Scientist: Which surface of the target does this nanobody cover? The target is a bacterial ABM domain-containing protein.

Its sequence is: MSNAGDRCIVVAFISPREGAFDQVKEILESVIPDVHEEPGCEFYALHEDTTGRLVFIEAWDSRELWINHTGLSAVATINERTTGLLATEPDVIEMYGLPVGGEKGVVPQTT

The starting nanobody is: QVQLVESGGGLVQPGRSLRLSCAASGYILAFSTVAWYRQAPGKQRELVASISFNGDTDYADSVKGRFTISRDNGKNTVYLQMNSLKPEDTAVYYCNVQRNDYWGQGTQVTVSS

Structure prediction before any mutation:
């Protein structure tokens, strides 16, 4: 669907320190509805991985809109309220599709 | 490809101000500790200032009260405001992303008396 450099796919790993998983999860959950209303947000979906990390999987219409998101209140809230609760800095990876095989080779678009 | 591009350097008289910018492409600065380093001819590269992902800052003693590090996440850019410049501030200034050890090519600041 998108041109080169269009959709920006993001995986963000957030690692709570021992005993802080539920607090961090609640902070992350608290901003999700606002992020869904931000320009260019295709999805913003929280996951728990098997090692005790919280992981966002995200899709944005463009890199520019994803960067804009990082300057808005949701990211500021996450960074402020998770202070002292994380084992490490968040590890945030931007990615751009390399499609092969039609629908199964792309991150699905949402309606 | 990750690039850090420093800008804002130049030649200024003592007592004047400059603002340096570090703009990133291919990498998002919002979640990382970003630092400014400087290196004068014949000297070791030294830490000037850092800003953590949650906004905490740290400064070398020689610049405290004169320099301010800040970030604008919406522009994916980190700044170093340098006030009351002195000849000993003359150096090439480099931007660094601590987690990945990324470096820019540097921007020259010259303070001539």
């Amino acid at each position: 669907m998108s041109n080169a450099g269009d959709r920006c796919i993001v995986v963000a790993f957030i690692s709570p320190r021992e005993g802080a998983f539920d607090q961090v999860k609640e902070i992350l959950e608290s901003v999700i509805p606002d992020v869904h209303e931000e320009p260019g947000c295709e999805f913003y979906a929280l996951h728990e991985d098997t090692t005790g990390r919280l992981v966002f999987i995200e899709a944005w219409d463009s890199r520019e809109l994803w960067i804009n998101h990082t300057g808005l209140s949701a990211v500021a809230t996450i960074n402020e309220r998770t202070t002292g609760l994380l084992a490490t800095e968040p590890d945030v990876i931007e990615m751009y599709g390399l499609p092969v095989g039609g629908e199964k080779g792309v991150v699905p678009q949402t309606t | 490809q990750v690039q850090l591009v420093e800008s804002g350097g130049g030649l200024v008289q003592p007592g004047r101000s400059l603002r340096l910018s570090c703009a990133a492409s291919g990498y998002i600065l919002a979640f990382s500790t970003v630092a400014w380093y400087r290196q004068a001819p014949g000297k070791q590269r030294e830490l000037v200032a850092s800003i953590s992902f949650n906004g905490d800052t740290d400064y070398a003693d020689s610049v405290k009260g004169r320099f301010t590090i800040s970030r604008d996440n919406g522009k994916n850019t980190v700044y170093l405001q340098m006030n009351s410049l002195k000849p000993e501030d003359t150096a090439v200034y480099y931007c660094n992303v601590q987690r990945n050890d990324y470096w820019g090519q540097g921007t020259q600041v010259t303070v001539s008396s």

Colleague: It covers a patch of helix, loop and strand. On the target, the helical part includes Trp66, Ile67, Thr70, Val75 and Asn79, the loop carries Thr83, Leu86, Glu89 and Pro90, and the strand includes Val92. Numbering is sequential along each chain and follows no antibody scheme. All structures and binding effects here are computed predictions, not laboratory measurements.

Scientist: The first trial changes binder phenylalanine 31 to methionine and asparagine 54 to histidine. What happens?

Colleague: It ranks lower than the parent sequence, meaning the best design so far. In CDR1, Phe31 rests against target Thr70, Val75, Pro90 and Val92, while methionine reaches only Pro90 and Val92. In CDR2, His54 keeps asparagine's packing and hydrogen bond with target Thr83 and adds a bond to the Asn79 backbone. Elsewhere, binder Arg99 loses its salt bridge to target Glu89 and its bond to the Pro90 backbone. Either substitution could be responsible, and neither is kept.

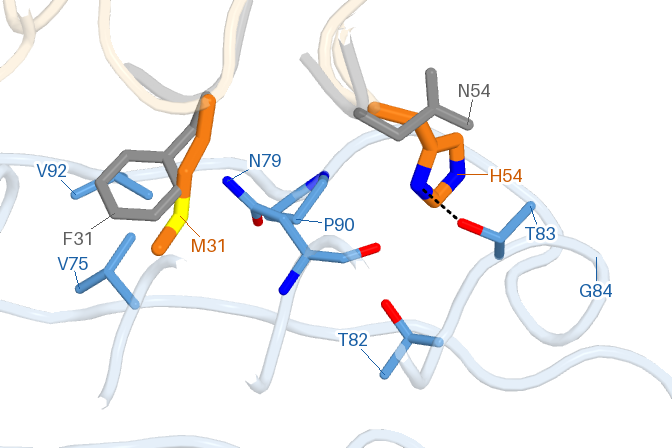
Phenylalanine 31 to methionine and asparagine 54 to histidine, with old side chains gray, new ones orange, and target residues including Asn79, Thr83, Pro90 and Val92 blue. Throughout, dashed lines are the polar contacts of just the one model drawn; the discussion ignores those that don't recur across predictions.

Scientist: What about phenylalanine 31 to threonine?

Colleague: The predicted effect is strongly negative, so the parent sequence stays. No reliable bound arrangement emerges. Threonine is small and partly polar, and probably cannot span the largely nonpolar surface that the ring covers between target Thr70 and Val92.

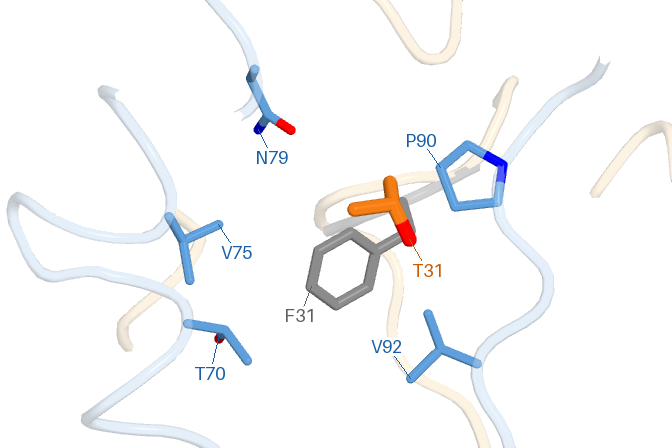
Phenylalanine 31 to threonine, beside target Thr70, Val75, Pro90 and Val92.

Scientist: And asparagine 54 to leucine?

Colleague: That is a far poorer predicted binder and is dropped. The nanobody cannot be placed with confidence. Leucine is close to asparagine in size, but its side chain cannot hydrogen bond to target Thr83. Without a dependable structure, it is unclear whether polarity or shape is the problem.

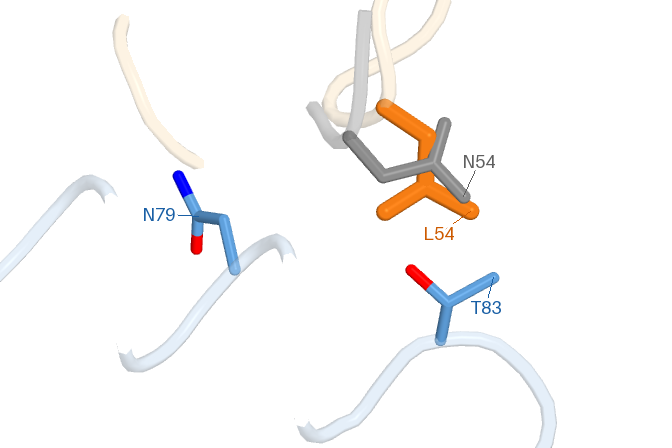
Asparagine 54 to leucine, beside target Asn79 and Thr83.

Scientist: How does glycine 26 to leucine fare with phenylalanine 53 to tyrosine?

Colleague: The pair is inferior by the score and is not kept. Position 26, in CDR1, only grazes target Arg63 and Glu94 either way. In CDR2, Phe53 lies against target Asn79, Leu86, Glu89 and Pro90, and tyrosine loses the Asn79 contact. CDR1 contacts also shift: binder Tyr27 gains packing with target Trp66 and Ile67 and a hydrogen bond to Thr70, while binder Ile28 loses Trp66 and Thr70, and binder Phe31 loses Val75. The losses may outweigh the gains, but neither substitution can be singled out.

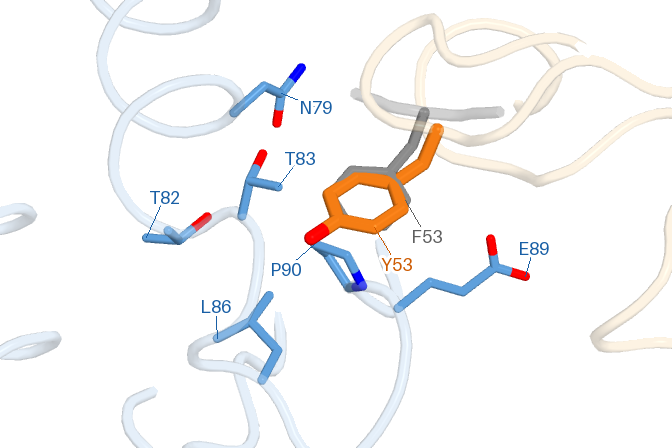
Phenylalanine 53 to tyrosine, beside target Asn79, Leu86, Glu89 and Pro90.

Scientist: What if phenylalanine 31 to methionine comes with asparagine 54 to leucine?

Colleague: It ranks far lower and is discarded. There is no trustworthy pose to compare with the original Phe31 packing and Asn54 hydrogen bond. Leucine alone already causes a large drop, so this says little about methionine.

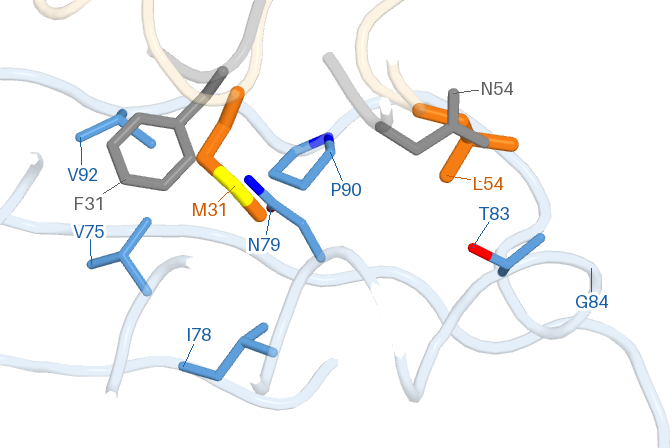
Phenylalanine 31 to methionine and asparagine 54 to leucine, beside target Val75, Thr83, Pro90 and Val92.

Scientist: What does tyrosine 27 to glutamine do?

Colleague: The predicted effect is neutral, and tyrosine stays. Either residue at this CDR1 position only brushes target Arg63 and Glu94, which suggests the ring contributes little. Binder Phe53 loses contact with target Leu86, and binder Asn54 loses its hydrogen bond to target Thr83, without evident cost.

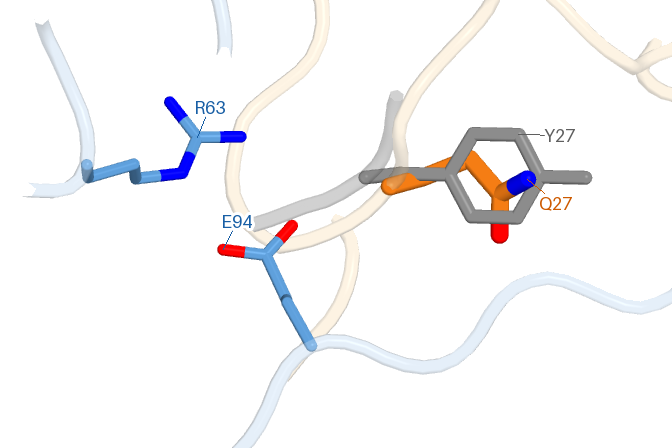
Tyrosine 27 to glutamine, beside target Arg63 and Glu94.

Scientist: And phenylalanine 31 to valine?

Colleague: It is far inferior by the score, so phenylalanine remains. The binding mode becomes uncertain, as with threonine. Since valine is nonpolar, hydrophobicity alone seems insufficient. Both replacements are short and branch near the backbone, and probably lack the reach to cover target Thr70, Val75, Pro90 and Val92.

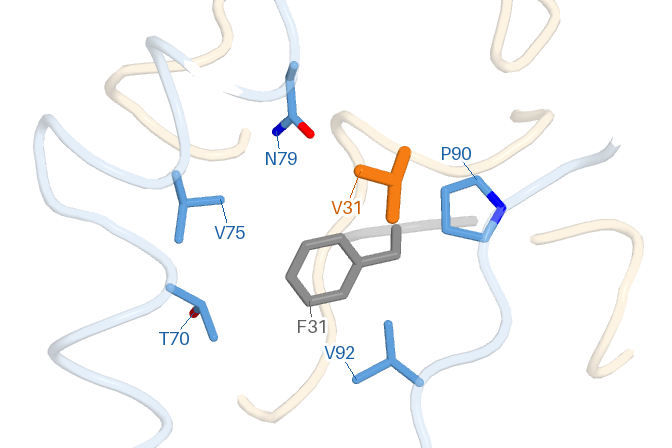
Phenylalanine 31 to valine, beside target Thr70, Val75, Pro90 and Val92.

Scientist: The next trial combines threonine 33 to tyrosine with asparagine 54 to histidine. How does it rank?

Colleague: About level with the parent sequence, which is retained. In CDR1, Thr33 hydrogen bonds to target Glu89 through both backbone and side chain, and tyrosine keeps only the backbone bond. His54 again holds target Thr83 and adds a bond to the Asn79 backbone. The loss and gain may cancel, or both may be minor.

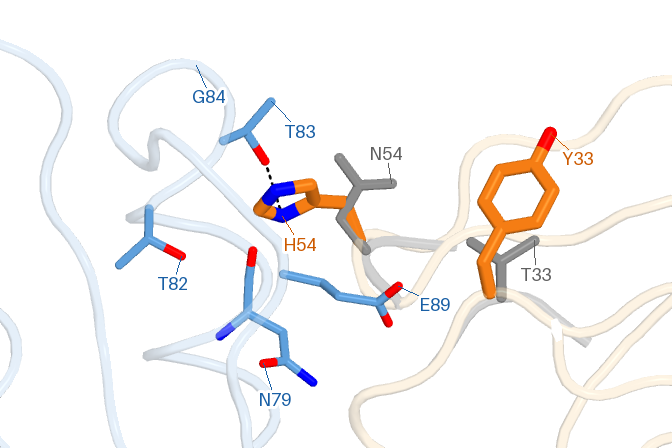
Threonine 33 to tyrosine and asparagine 54 to histidine, beside target Asn79, Thr83 and Glu89.

Scientist: What about asparagine 54 to tyrosine?

Colleague: Predicted binding is essentially unchanged, and asparagine stays. Tyrosine gives up the hydrogen bond to target Thr83 but lies against both Thr83 and Asn79. That bond therefore looks replaceable, and its loss alone is unlikely to explain the leucine result. A flat group with some polarity may be what fits here.

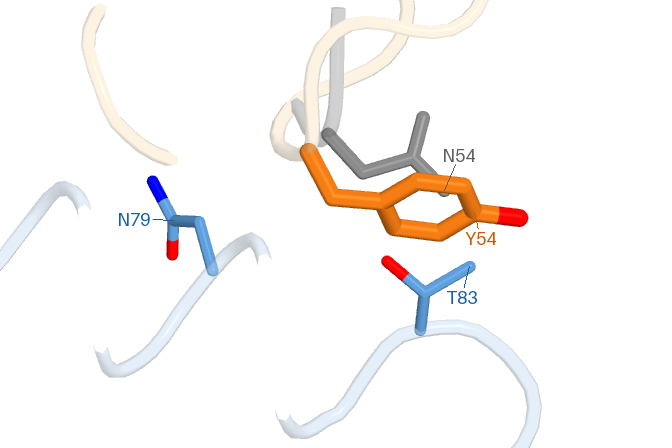
Asparagine 54 to tyrosine, beside target Asn79 and Thr83.

Scientist: And asparagine 54 to arginine?

Colleague: This is a poorer predicted binder and is set aside. Its placement is too uncertain to show what becomes of the contact with target Thr83. A long, charged side chain may suit this spot less than an amide or a polar ring does.

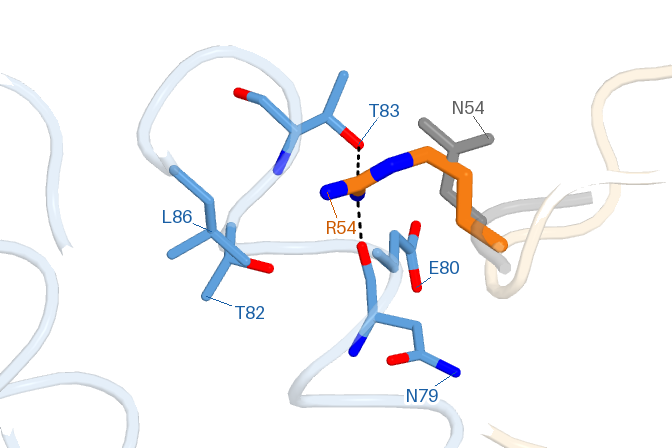
Asparagine 54 to arginine, beside target Asn79, Glu80, Thr82 and Thr83.

Scientist: What comes of isoleucine 28 to serine with threonine 33 to asparagine?

Colleague: The pair is roughly equal by the score and is not adopted. Ile28, in CDR1, touches target Trp66, Ile67 and Thr70. The smaller serine keeps only Trp66, while binder Ala30 gains contact with Thr70. Asn33 bonds to target Glu89 through its side chain, but the backbone bond is lost. Isoleucine's bulk seems dispensable, at least in this combination.

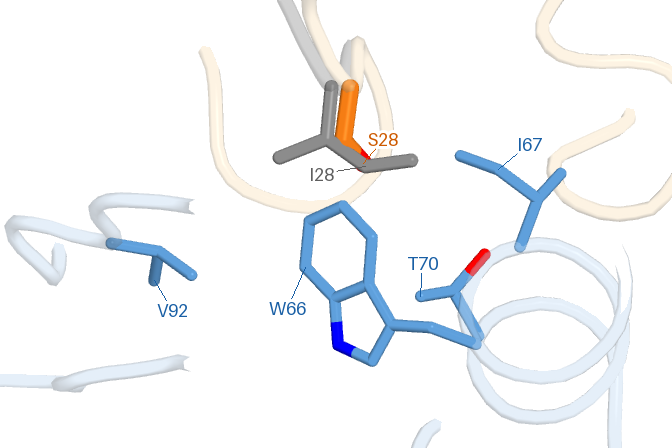
Isoleucine 28 to serine, beside target Trp66, Ile67 and Thr70.

Scientist: How about isoleucine 28 to glycine with arginine 99 to lysine?

Colleague: The predicted effect is positive, and both enter the parent sequence. Gly28 trades isoleucine's helix packing for a backbone hydrogen bond to target Glu94. The backbone of binder Tyr27 now bonds to target Arg63, and binder Ala30 meets target Thr70, perhaps because glycine lets the loop settle differently. In CDR3, Arg99 has packing and a salt bridge with target Glu89, plus bonds to the Glu89 and Pro90 backbone. Lys99 instead pairs its positive charge with target Asp91. The credit cannot be divided between the substitutions.

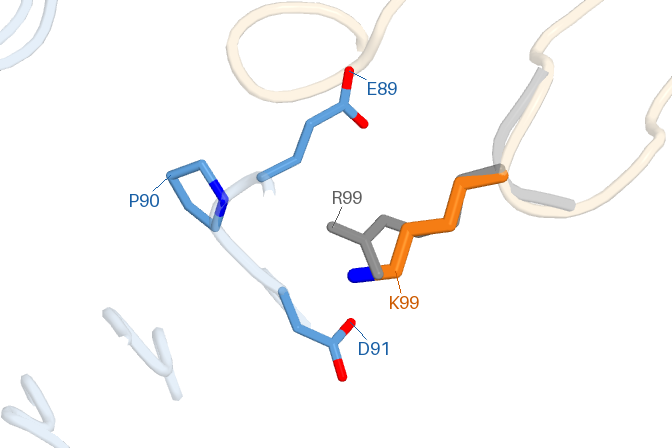
Arginine 99 to lysine, beside target Glu89, Pro90 and Asp91.

Scientist: From there, what do tyrosine 27 to phenylalanine and phenylalanine 31 to asparagine do?

Colleague: The design ranks far lower, and neither is carried forward. No dependable complex is predicted. In the parent sequence, Tyr27 bonds to target Arg63 through its backbone, which phenylalanine could also do, while Phe31 covers target Thr70, Val75 and Val92. Given the earlier trials, the small polar residue at 31 is the likelier cause, though it is not isolated here.

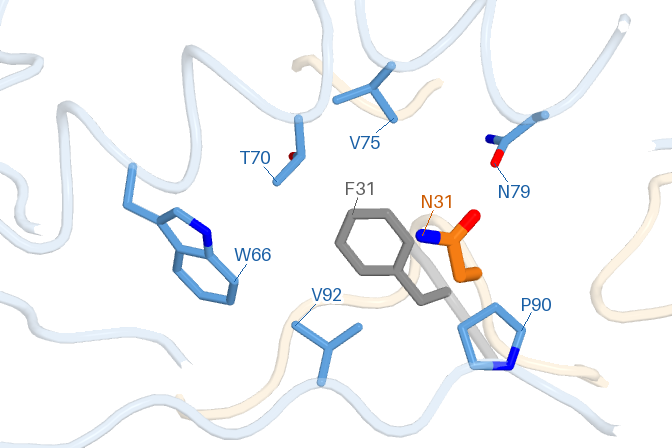
Phenylalanine 31 to asparagine, beside target Thr70, Val75, Pro90 and Val92.

Scientist: And glycine 28 to tryptophan with phenylalanine 53 to arginine?

Colleague: Together they give a much poorer predicted binder, so the parent sequence stands. The pose is too doubtful for contacts to be read. Tryptophan might crowd the loop where Gly28 bonds to target Glu94, or arginine might disturb the packing that Phe53 makes with target Asn79, Leu86, Glu89 and Pro90. This trial cannot tell which.

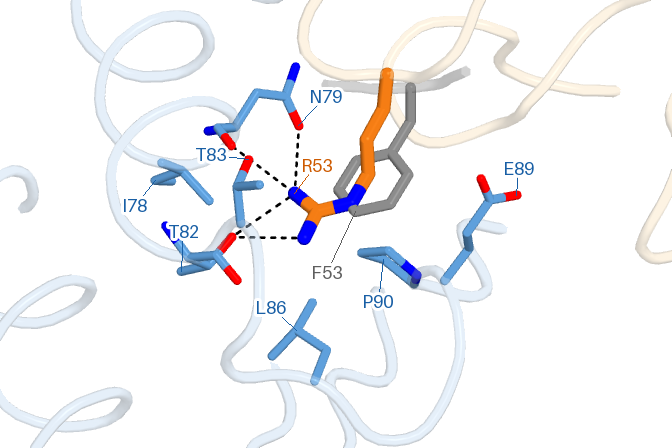
Phenylalanine 53 to arginine, beside target Asn79, Leu86, Glu89 and Pro90.

Scientist: What does phenylalanine 53 to arginine do alone?

Colleague: It is far superior by the score and joins the parent sequence. Arg53 keeps the backbone bond to target Asn79 and the packing against Asn79 and Pro90. It gives up Leu86 and Glu89 but adds hydrogen bonds to the Asn79 and Thr82 side chains and the Thr82 backbone. Binder Ala30 also gains a backbone bond to target Asn79, and binder Lys99 comes against target Glu89. Arginine probably satisfies polar groups at the helix end that a phenyl ring cannot bond to. This points to tryptophan, alone or in combination, as the trouble in the previous trial.

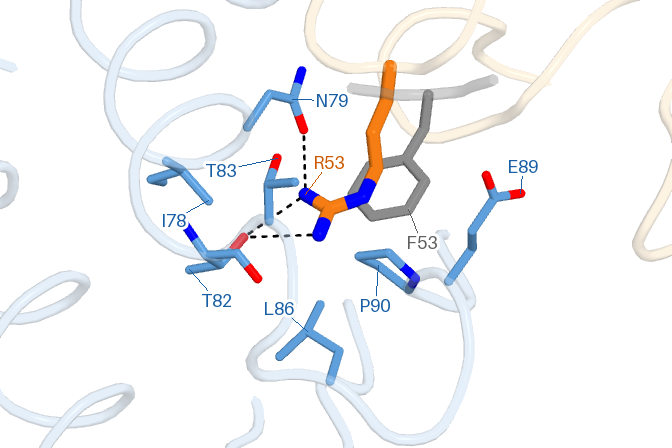
Phenylalanine 53 to arginine, beside target Asn79, Thr82 and Pro90.

Scientist: What about arginine 53 to threonine?

Colleague: The predicted effect is negative, so arginine is retained. Threonine still touches target Asn79 but loses the Pro90 contact and the hydrogen bonds to Asn79 and Thr82. Binder Ala30 and Phe31 lose contact with target Thr70 and Pro90 respectively, although binder Lys99 gains a bond to the target's Glu89 backbone. Polarity without length seems insufficient here.

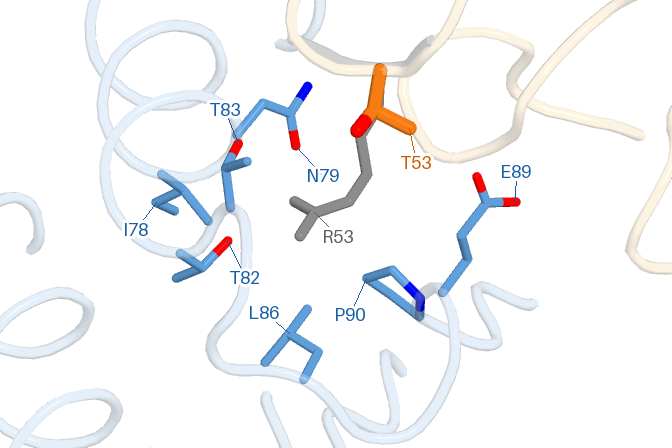
Arginine 53 to threonine, beside target Asn79, Thr82 and Pro90.

Scientist: And glycine 26 to lysine?

Colleague: It ranks higher and is kept. Like glycine, lysine only skims target Arg63 and Glu94, so the contacts do not explain the gain.

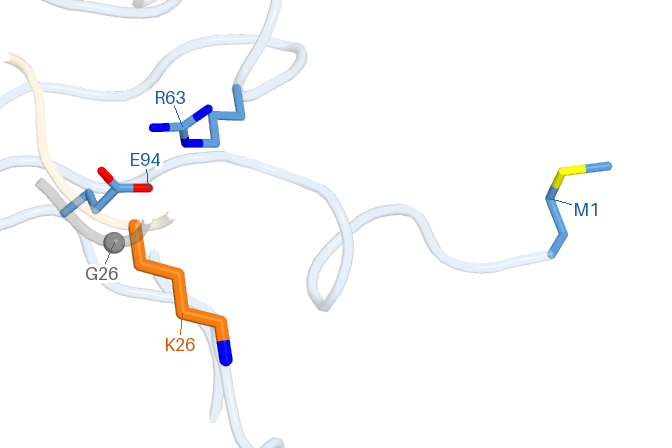
Glycine 26 to lysine, beside target Met1, Arg63 and Glu94.

Scientist: Which design is best overall?

Colleague: The one carrying glycine 26 to lysine, isoleucine 28 to glycine, phenylalanine 53 to arginine and arginine 99 to lysine. It is a far better predicted binder than the start, and its interface is modelled with confidence.

Its sequence is: QVQLVESGGGLVQPGRSLRLSCAASKYGLAFSTVAWYRQAPGKQRELVASISRNGDTDYADSVKGRFTISRDNGKNTVYLQMNSLKPEDTAVYYCNVQKNDYWGQGTQVTVSS

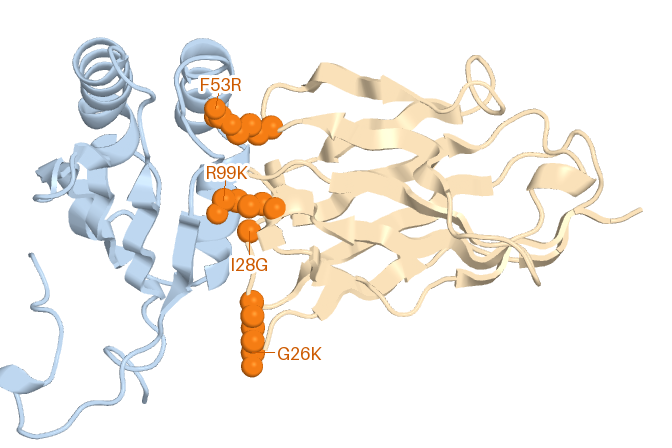
The whole final complex, with the target pale blue, the binder pale orange, and side chains that differ from the start as orange spheres.

Scientist: So what does this target want from a binder?

Colleague: The predictions favor a large nonpolar ring at binder position 31, covering target Thr70, Val75, Pro90 and Val92, and a long hydrogen bond donor, arginine, at 53, reaching target Asn79 and Thr82. At 54, beside target Thr83, asparagine and tyrosine both serve, and histidine appears tolerable. Binder Thr33 bonds to target Glu89, though it seems replaceable.

They also favor glycine at 28 together with lysine at 99, a combination that brings CDR1 backbone bonds to target Arg63 and Glu94 and a salt bridge to target Asp91. Lysine at 26 helps for reasons that remain unclear. The choices they disfavor are short side chains at 31, leucine or arginine at 54, threonine in place of arginine at 53, and probably tryptophan at 28.